Ranking antibody variants against a Serratia YdgH/BhsA/McbA-like protein

The target is a YdgH/BhsA/McbA-like domain-containing protein from Serratia, and the sequence used may be just one domain of it. The site spans several strands, their adjoining loops and one side of a helix.

Target sequence: MKNVMLKTMLLGAFVFSGATVAATQINSQQADALTPRQVITVSGAANLSDAEKMLADKTAKAGARYYKIIAIVGNNKLHASAMTYQ

Starting antibody Fv: VH: EVQLVESGGGLVQPGRSLRLSCTASGFTFKNINHDWVRQAPGKGLEWVAEIIKHEDYIHTEYAESVKGRFTISRDDSKSIVYLQMNSLRTEDTALYYCTRITQYVVSPVDYLAMDVWGKGTTVTVSS VL: DIQMTQSPSSVSASVGDRVTITCRASQSIMSFLNWYQQKPGKAPKLLIYKASSLQSGVPSRFSGSGSGTDFTLTISSLQPEDFASYFCQQTFFNPYTFGGGTKVEME

Modelled complex:
């Protein structure tokens, strides 16, 4: 297991229903057309999927619709960072 | 002690260039965002520019009034933030502050604030 | 850009007075609002972040409230060292704009 900064971007497509809105993960190409807001971080994620869920939730709570992952590090517990976009 | 010390201000003619430096000490410089804020004599505060740094990610933002003329940059090996100011105008006359952006980790959302300010360096653009 | 409108632009007050300063955003900024104090000839100092959270070392006579577009800074009992200018700032979206400031001066 390596502690490597990975710039792999995953395009997620969501179907939103009801009052709950999850933020959408975007890649660098999509982000170029958007104005960034702030970097957010999450810690203690069990795996990549868990980190993505934590980032999406925190992005939505900050009033943003999109996030782009900029760093993921760690072995057993992942620490992830993302730029958020309106 | 956490400090930001600005330098490089002075009196210059319109159309000329000037580079401000902001030397940081007393904290870990990497992964910290920095902004320039200016204050014209007797006026309020105006945000000028920000450099966001997080690992290999770097992004800069500028106030519309300076976009295309000013460039913010950083040298992590020296713990310095720069503001290159080209094509200076009389309305750029101000006290220029360097600031540190602190991210407050407060559930459920993180918040940003300028928790450290330098004393500022004066830029006067006059004929 | 998100415009921040402060009022009043100045207020004359005496030691012991309750002072209230308001700040209005041109669009919702949730609670992404900071308050700064600036004494003459000095750099600004952070007082409040997240609309209502006191920065470490700031006296409890300072308080902030509001969310969305309307925000208030209150000094419950003005002290001599509180005569200064006060600025709000939004950090919801770049550029991080400041209010025009409110000068609190001795009556």
């Amino acid at each position: 297991m390596k502690n490597v900064m990975l710039k792999t971007m995953l395009l997620g497509a969501f179907v939103f229903s009801g009052a709950t809105v999850a933020a959408t993960q975007i890649n660098s190409q999509q982000a170029d057309a958007l104005t960034p807001r702030q970097v957010i971080t999450v810690s203690g994620a069990a795996n990549l999927s868990d980190a993505e869920k934590m980032l999406a939730d925190k992005t939505a709570k900050a009033g943003a619709r999109y996030y782009k992952i900029i760093a993921i590090v760690g072995n057993n517990k992942l620490h992830a960072s993302a730029m958020t976009y309106q | 002690e956490v400090q930001l010390v600005e330098s490089g201000g002075g009196l210059v003619q319109p159309g000329r260039s000037l580079r401000l430096s902001c030397t940081a000490s007393g904290f870990t410089f990497k992964n910290i965002n920095h902004d320039w804020v200016r204050q014209a004599p007797g006026k309020g505060l105006e945000w000028v520019a920000e450099i966001i740094k997080h690992e290999d990610y770097i992004h800069t933002e500028y106030a519309e009034s300076v976009k295309g003329r000013f460039t913010i940059s950083r040298d992590d090996s020296k713990s310095i933030v720069y503001l290159q100011m080209n094509s200076l105008r009389t309305e750029d006359t101000a006290l220029y502050y360097c600031t540190r952006i602190t991210q407050y980790v407060v559930s459920p959302v993180d918040y940003l604030a300028m928790d450290v300010w330098g004393k500022g360096t004066t830029v006067t653009v006059s004929s | 850009d998100i415009q921040m409108t402060q009022s009043p632009s100045s207020v004359s007050a005496s030691v012991g007075d309750r002072v209230t300063i308001t700040c209005r955003a041109s669009q919702s900024i949730m609670s992404f609002l900071n308050w700064y104090q600036q004494k003459p000839g000095k750099a600004p100092k952070l007082l409040i972040y997240k609309a209502s959270s006191l920065q470490s070392g700031v006296p409890s006579r300072f308080s902030g409230s509001g969310s969305g577009t309307d925000f208030t800074l209150t000094i419950s009992s003005l002290q001599p060292e509180d005569f200064a200018s006060y600025f709000c700032q939004q950090t919801f979206f770049n550029p991080y704009t400041f209010g025009g400031g409110t000068k609190v001066e001795m009556e």

Residues are numbered sequentially along each chain, without an antibody numbering scheme. All structures and binding outcomes here are computed, and none has been tested by experiment.

In the starting model, heavy-chain I52, H54 and Y57 of CDR-H2 cover a largely hydrophobic patch formed by target V39, I70, S81 and M83. CDR-H3 meets the target helix at K58, K61 and A62. CDR-L1 also rests on target A62, while CDR-L3 gathers around target R37. Each mutant is built on and compared with the parent, meaning the best design so far.

Heavy-chain L112Y + light-chain Q27L is predicted to bind much worse. In the parent, L112 of CDR-H3 only grazes target Q38, and Q27 of CDR-L1 makes no lasting contact. The mutant cannot be placed reliably on the target, and such sparse original contacts do not explain so large a loss.

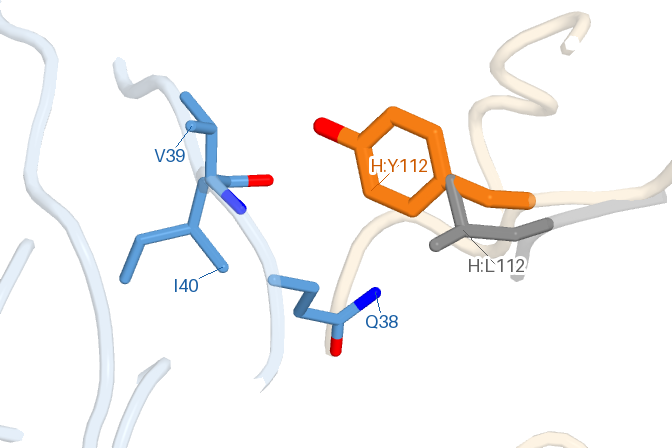
Heavy-chain L112Y is overlaid on the parent's pose near target Q38, V39 and I40, with the old side chain gray, the new one orange and target residues blue. Only one of the repeated predictions is pictured each time, with dashes for its possible hydrogen bonds; only those that persist from model to model count as bonds in the text.

With heavy-chain L112F + light-chain M30S, predicted binding is sharply reduced, and the pose is uncertain. An aromatic ring again replaces the leucine beside target Q38, while a small polar serine replaces the CDR-L1 methionine that lies against target A62. Crowding at the first position or lost packing at the second could be responsible.

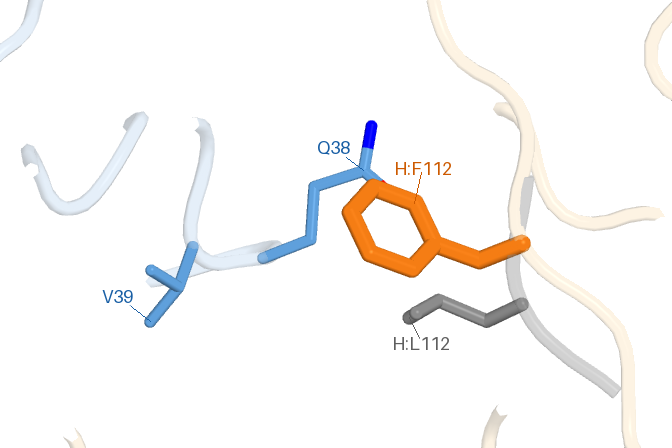
Heavy-chain L112F is shown beside target Q38 and V39.

The CDR-H2 mutant heavy-chain I52L + H54F is predicted to bind far worse. The parent's I52 leans on target M83, and its H54 nestles among target V39, I70 and S81, hydrogen bonding to the serine. Phenylalanine keeps a ring but cannot make that bond, and leucine branches differently from isoleucine. With no dependable pose for the mutant, either remains a plausible cause.

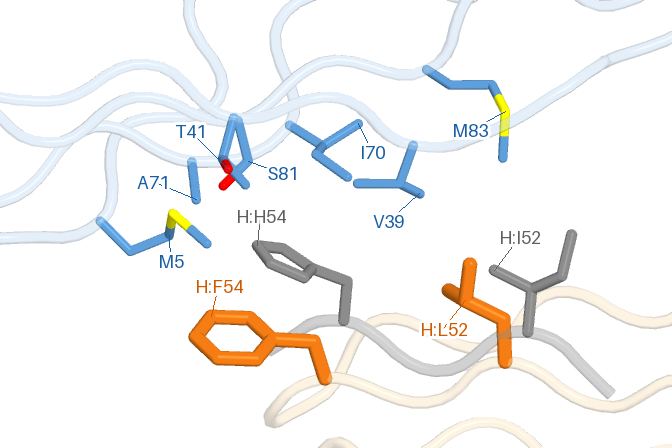
Heavy-chain I52L + H54F is superimposed on the parent's pose, with target V39, I70, S81 and M83.

Predicted binding is also greatly reduced for heavy-chain L112G + light-chain F92M, which finds no clear position on the target. F92 of CDR-L3 originally lies against target R37 and hydrogen bonds to it through its own backbone. Methionine could keep that bond but lacks a flat face for arginine to rest on. Glycine removes the side chain near target Q38 and may loosen CDR-H3.

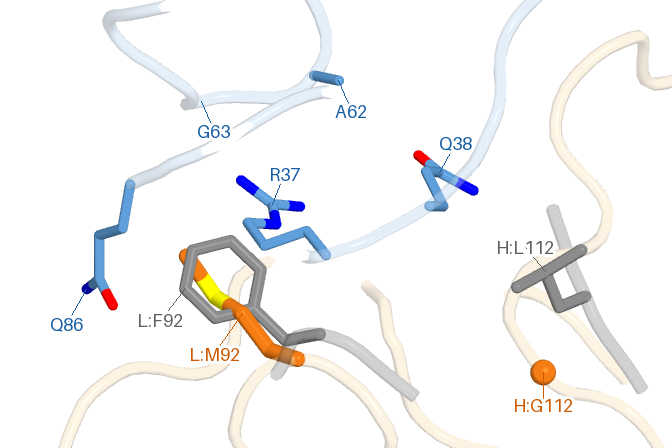
Heavy-chain L112G + light-chain F92M is laid over the parent's pose near target R37, Q38 and Q86.

Light-chain F92L + Y96F is predicted to bind much worse. Both CDR-L3 positions engage target R37 in the parent. Leucine gives up the aromatic ring, and phenylalanine lacks the hydroxyl with which Y96 bonds to the arginine's backbone. These modest chemical changes may together weaken the hold on R37, although the new pose is too uncertain to show it.

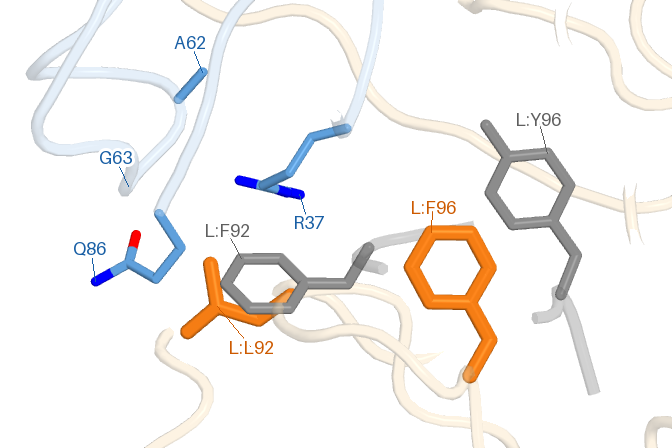
Light-chain F92L + Y96F appears with target R37, A62, G63 and Q86.

For heavy-chain E55P + Y57F, predicted binding is strongly reduced, and no reliable complex emerges. Within CDR-H2, E55 has no persistent target contact, whereas Y57 covers target I70 and M83. Phenylalanine could in principle preserve that packing, so the missing hydroxyl or proline's restriction of the loop backbone may be the cost.

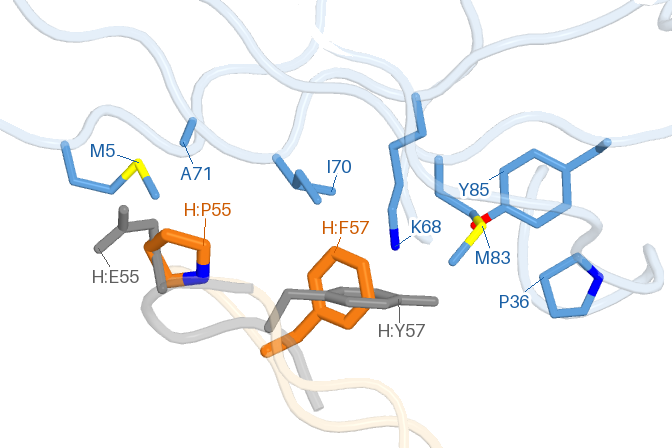
Heavy-chain E55P + Y57F is overlaid on the parent's pose beside target I70, A71 and M83.

Light-chain F32S + F93G is predicted to bind worse. F32 of CDR-L1 sits against target A62, and F93 of CDR-L3 spreads over target T35, R37 and Q86. Removing both rings probably sacrifices buried surface, though the mutant's placement is unresolved. The starting design is still the parent.

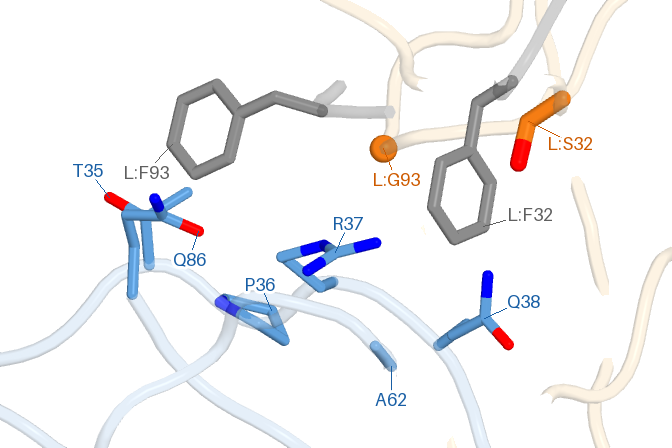
Light-chain F32S + F93G is shown with target T35, R37, A62 and Q86.

With heavy-chain E55L + S107D, predicted binding is greatly improved. Neither original residue contacts the target consistently. Afterwards, L55 in CDR-H2 just brushes target A71, and D107 in CDR-H3 still has no stable partner, so direct contacts explain little. Leucine may suit the edge of the hydrophobic patch better than a charged glutamate, or aspartate may favor the lysine-bearing helix from a distance. Their effects cannot be separated, and both substitutions pass into the new parent.

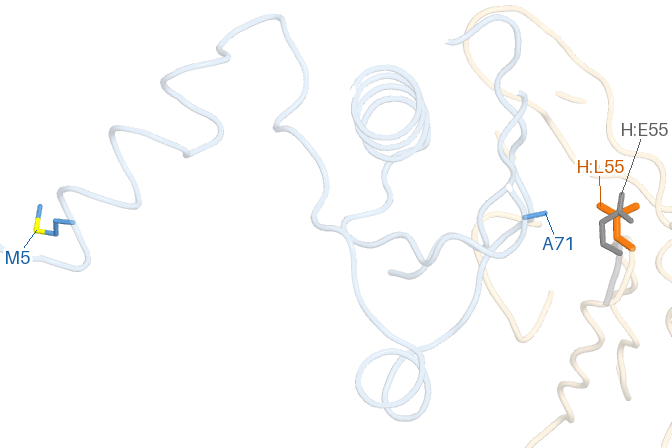
Heavy-chain E55L is shown near target M5 and A71.

Light-chain F32M + F92L is predicted to bind far worse than this parent. Before the change, F32 lightly touches target R37, Q38 and A62, while F92 lies against target R37 and Q86 and keeps its backbone bond to R37. The mutant has no trustworthy pose. Both replacements are hydrophobic, which suggests that ring shape or size matters at one or both positions.

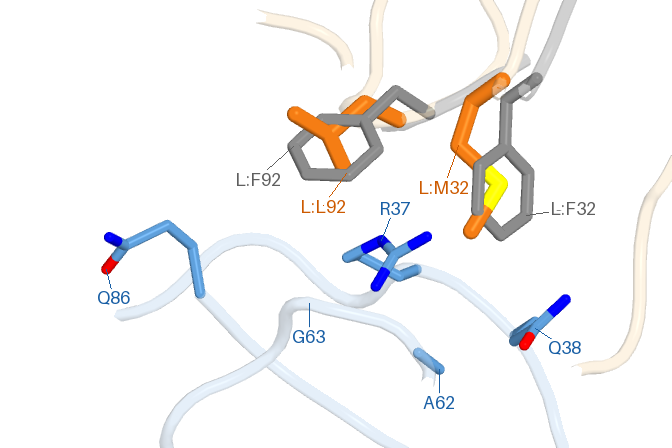
Light-chain F32M + F92L appears beside target R37, Q38, A62 and Q86.

Heavy-chain H54I + light-chain F92P leaves predicted binding much reduced and the pose undetermined. Isoleucine cannot reproduce the histidine's hydrogen bond to target S81. Proline removes the ring that meets target R37 and Q86, and it constrains a stretch of backbone that bonds to R37. Either change could disturb its part of the interface.

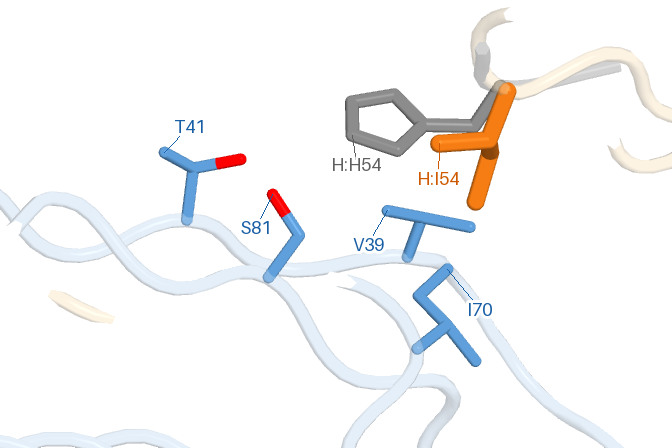
Heavy-chain H54I is superimposed on the parent's pose among target V39, T41, I70 and S81.

Heavy-chain H34M + P108D is predicted to bind better. In CDR-H3, P108 simply rests on target K61, whereas D108 lies against target K58 and forms salt bridges with both lysines. Packing also extends elsewhere: heavy-chain Y57 reaches target V39, heavy-chain H59 reaches target M83, and light-chain F32 settles against target A62. Charge pairing is an attractive explanation, but position 34 in CDR-H1 could help indirectly, despite having no regular target contact before or after. This mutant becomes the parent.

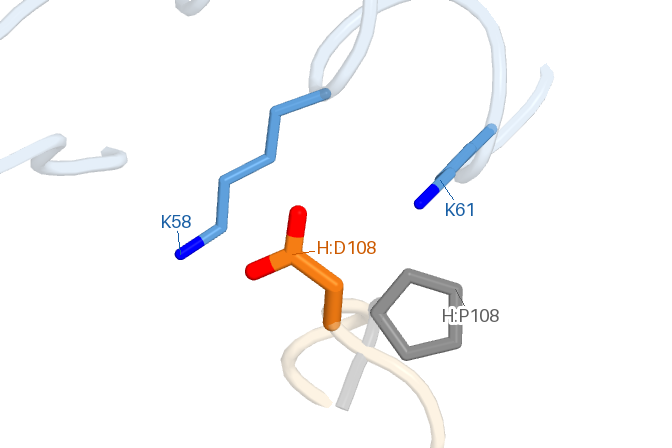
Heavy-chain P108D is shown with target K58 and K61.

Predicted binding is heavily reduced by heavy-chain D110S + light-chain N94I. Serine retains the CDR-H3 backbone hydrogen bond to target Q38 but loses the salt bridge to target K58. In CDR-L3, I94 skims target T35 and P36 as the asparagine does, but no longer reaches R37. The pose moves, heavy-chain D108 loses its own bridge to K58, and heavy-chain Y57 and H59 lose their packing on target V39 and M83, respectively. The charge at 110 may therefore help position the whole interface, though I94 could share the blame.

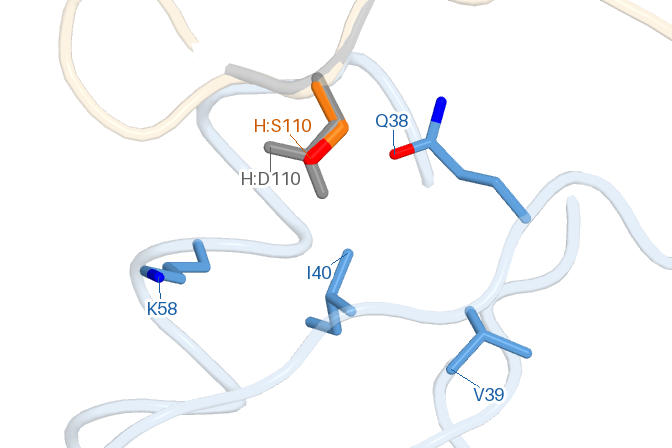
Heavy-chain D110S appears with target Q38, V39, I40 and K58.

The mutant heavy-chain V109N + light-chain N94P is predicted to bind much worse. The CDR-H3 valine touches target K61 and A62, but asparagine keeps only K61, perhaps because a polar amide is a poor match for alanine's methyl group. P94 loses the faint contact with target R37 and may reshape CDR-L3. Light-chain Y96 regains a hydrogen bond to the R37 backbone, yet heavy-chain Y57, H59 and E61 lose packing on target V39, M83 and P36, respectively.

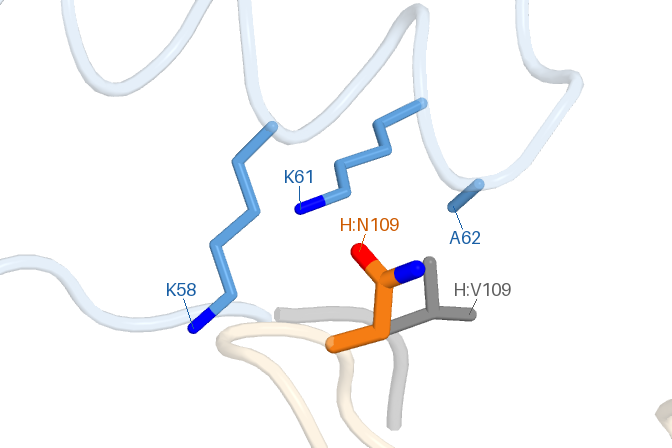
Heavy-chain V109N is shown beside target K58, K61 and A62.

For light-chain M30R + F92Y, predicted binding is reduced. Arginine keeps the methionine's contact with target A62 and adds hydrogen bonds to the backbone of target K61 and A62. Tyrosine preserves the interactions with target R37 and bonds to the backbone of target G63, but no longer lies against Q86. Polar groups must shed water to form such bonds, so the additions may not repay their cost.

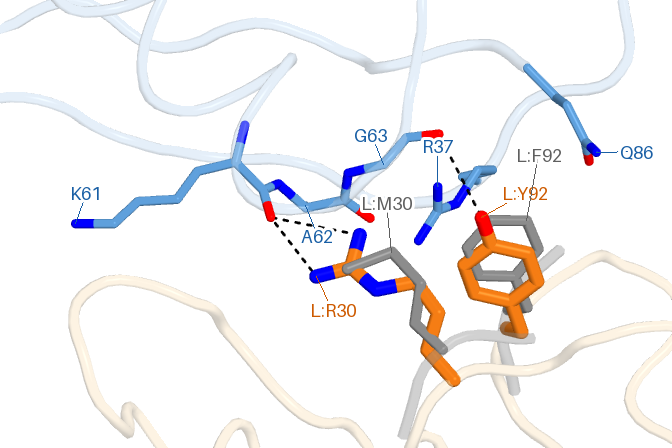
Light-chain M30R + F92Y appears with target R37, K61, A62, G63 and Q86.

Light-chain M30I + F32I is predicted to bind far worse. Both original CDR-L1 side chains rest on target A62. Isoleucine is also hydrophobic, but it is shorter and branches next to the backbone, so it may fail to reach the helix. The mutant's pose is too doubtful to confirm this.

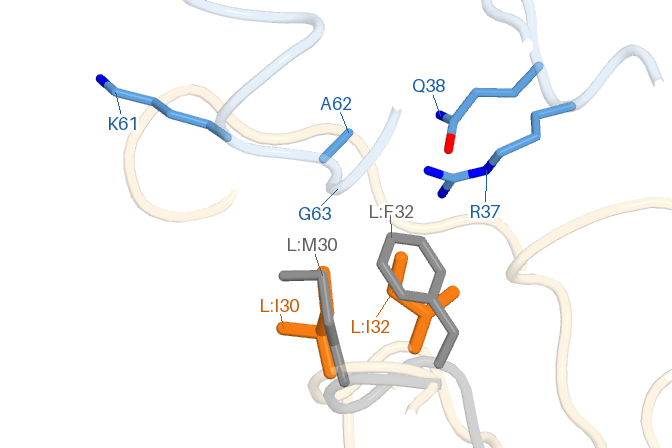
Light-chain M30I + F32I is shown near target R37, Q38, K61 and A62.

The best design overall carries heavy-chain H34M + E55L + S107D + P108D, with the light chain unaltered. It is predicted to bind far better than the start, and its interface is modelled with moderate confidence.

Final sequence: VH: EVQLVESGGGLVQPGRSLRLSCTASGFTFKNINMDWVRQAPGKGLEWVAEIIKHLDYIHTEYAESVKGRFTISRDDSKSIVYLQMNSLRTEDTALYYCTRITQYVVDDVDYLAMDVWGKGTTVTVSS VL: DIQMTQSPSSVSASVGDRVTITCRASQSIMSFLNWYQQKPGKAPKLLIYKASSLQSGVPSRFSGSGSGTDFTLTISSLQPEDFASYFCQQTFFNPYTFGGGTKVEME

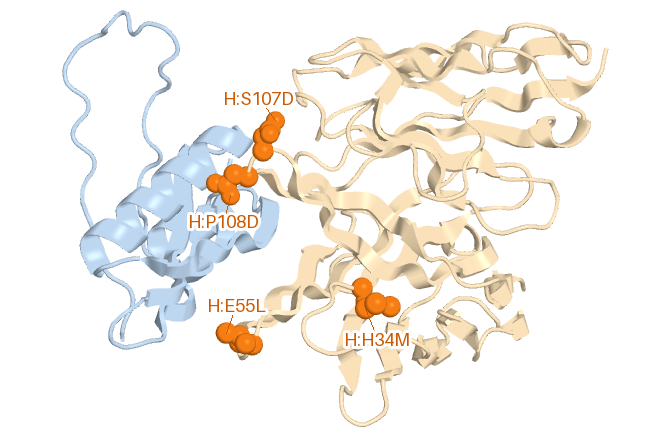
The whole complex is shown with the target pale blue, the antibody pale orange and side chains that differ from the start as orange spheres.

Against this target, the predictions favor an acidic CDR-H3 facing the helix: aspartates at heavy-chain 108 and 110 for the target lysines K58 and K61, with nonpolar V109 between them covering target A62. On the strands they favor heavy-chain I52, Y57 and H59 for packing around target M83, and H54 as a ring that can also hydrogen bond to target S81. Heavy-chain L55 and D107 are favored as a pair, and M34 alongside D108, despite little direct contact from L55, D107 or M34. On the light chain, the preference is for long or aromatic hydrophobic side chains, with M30 and F32 at target A62, and F92 and F93 at target R37 and Q86.

The predictions disfavor mutants that strip those rings, neutralize heavy-chain D110, make heavy-chain V109 polar, replace heavy-chain L112 with an aromatic residue or glycine, or trade packing for extra hydrogen bonds. Because every mutant combines two substitutions, each preference at a single position remains an inference.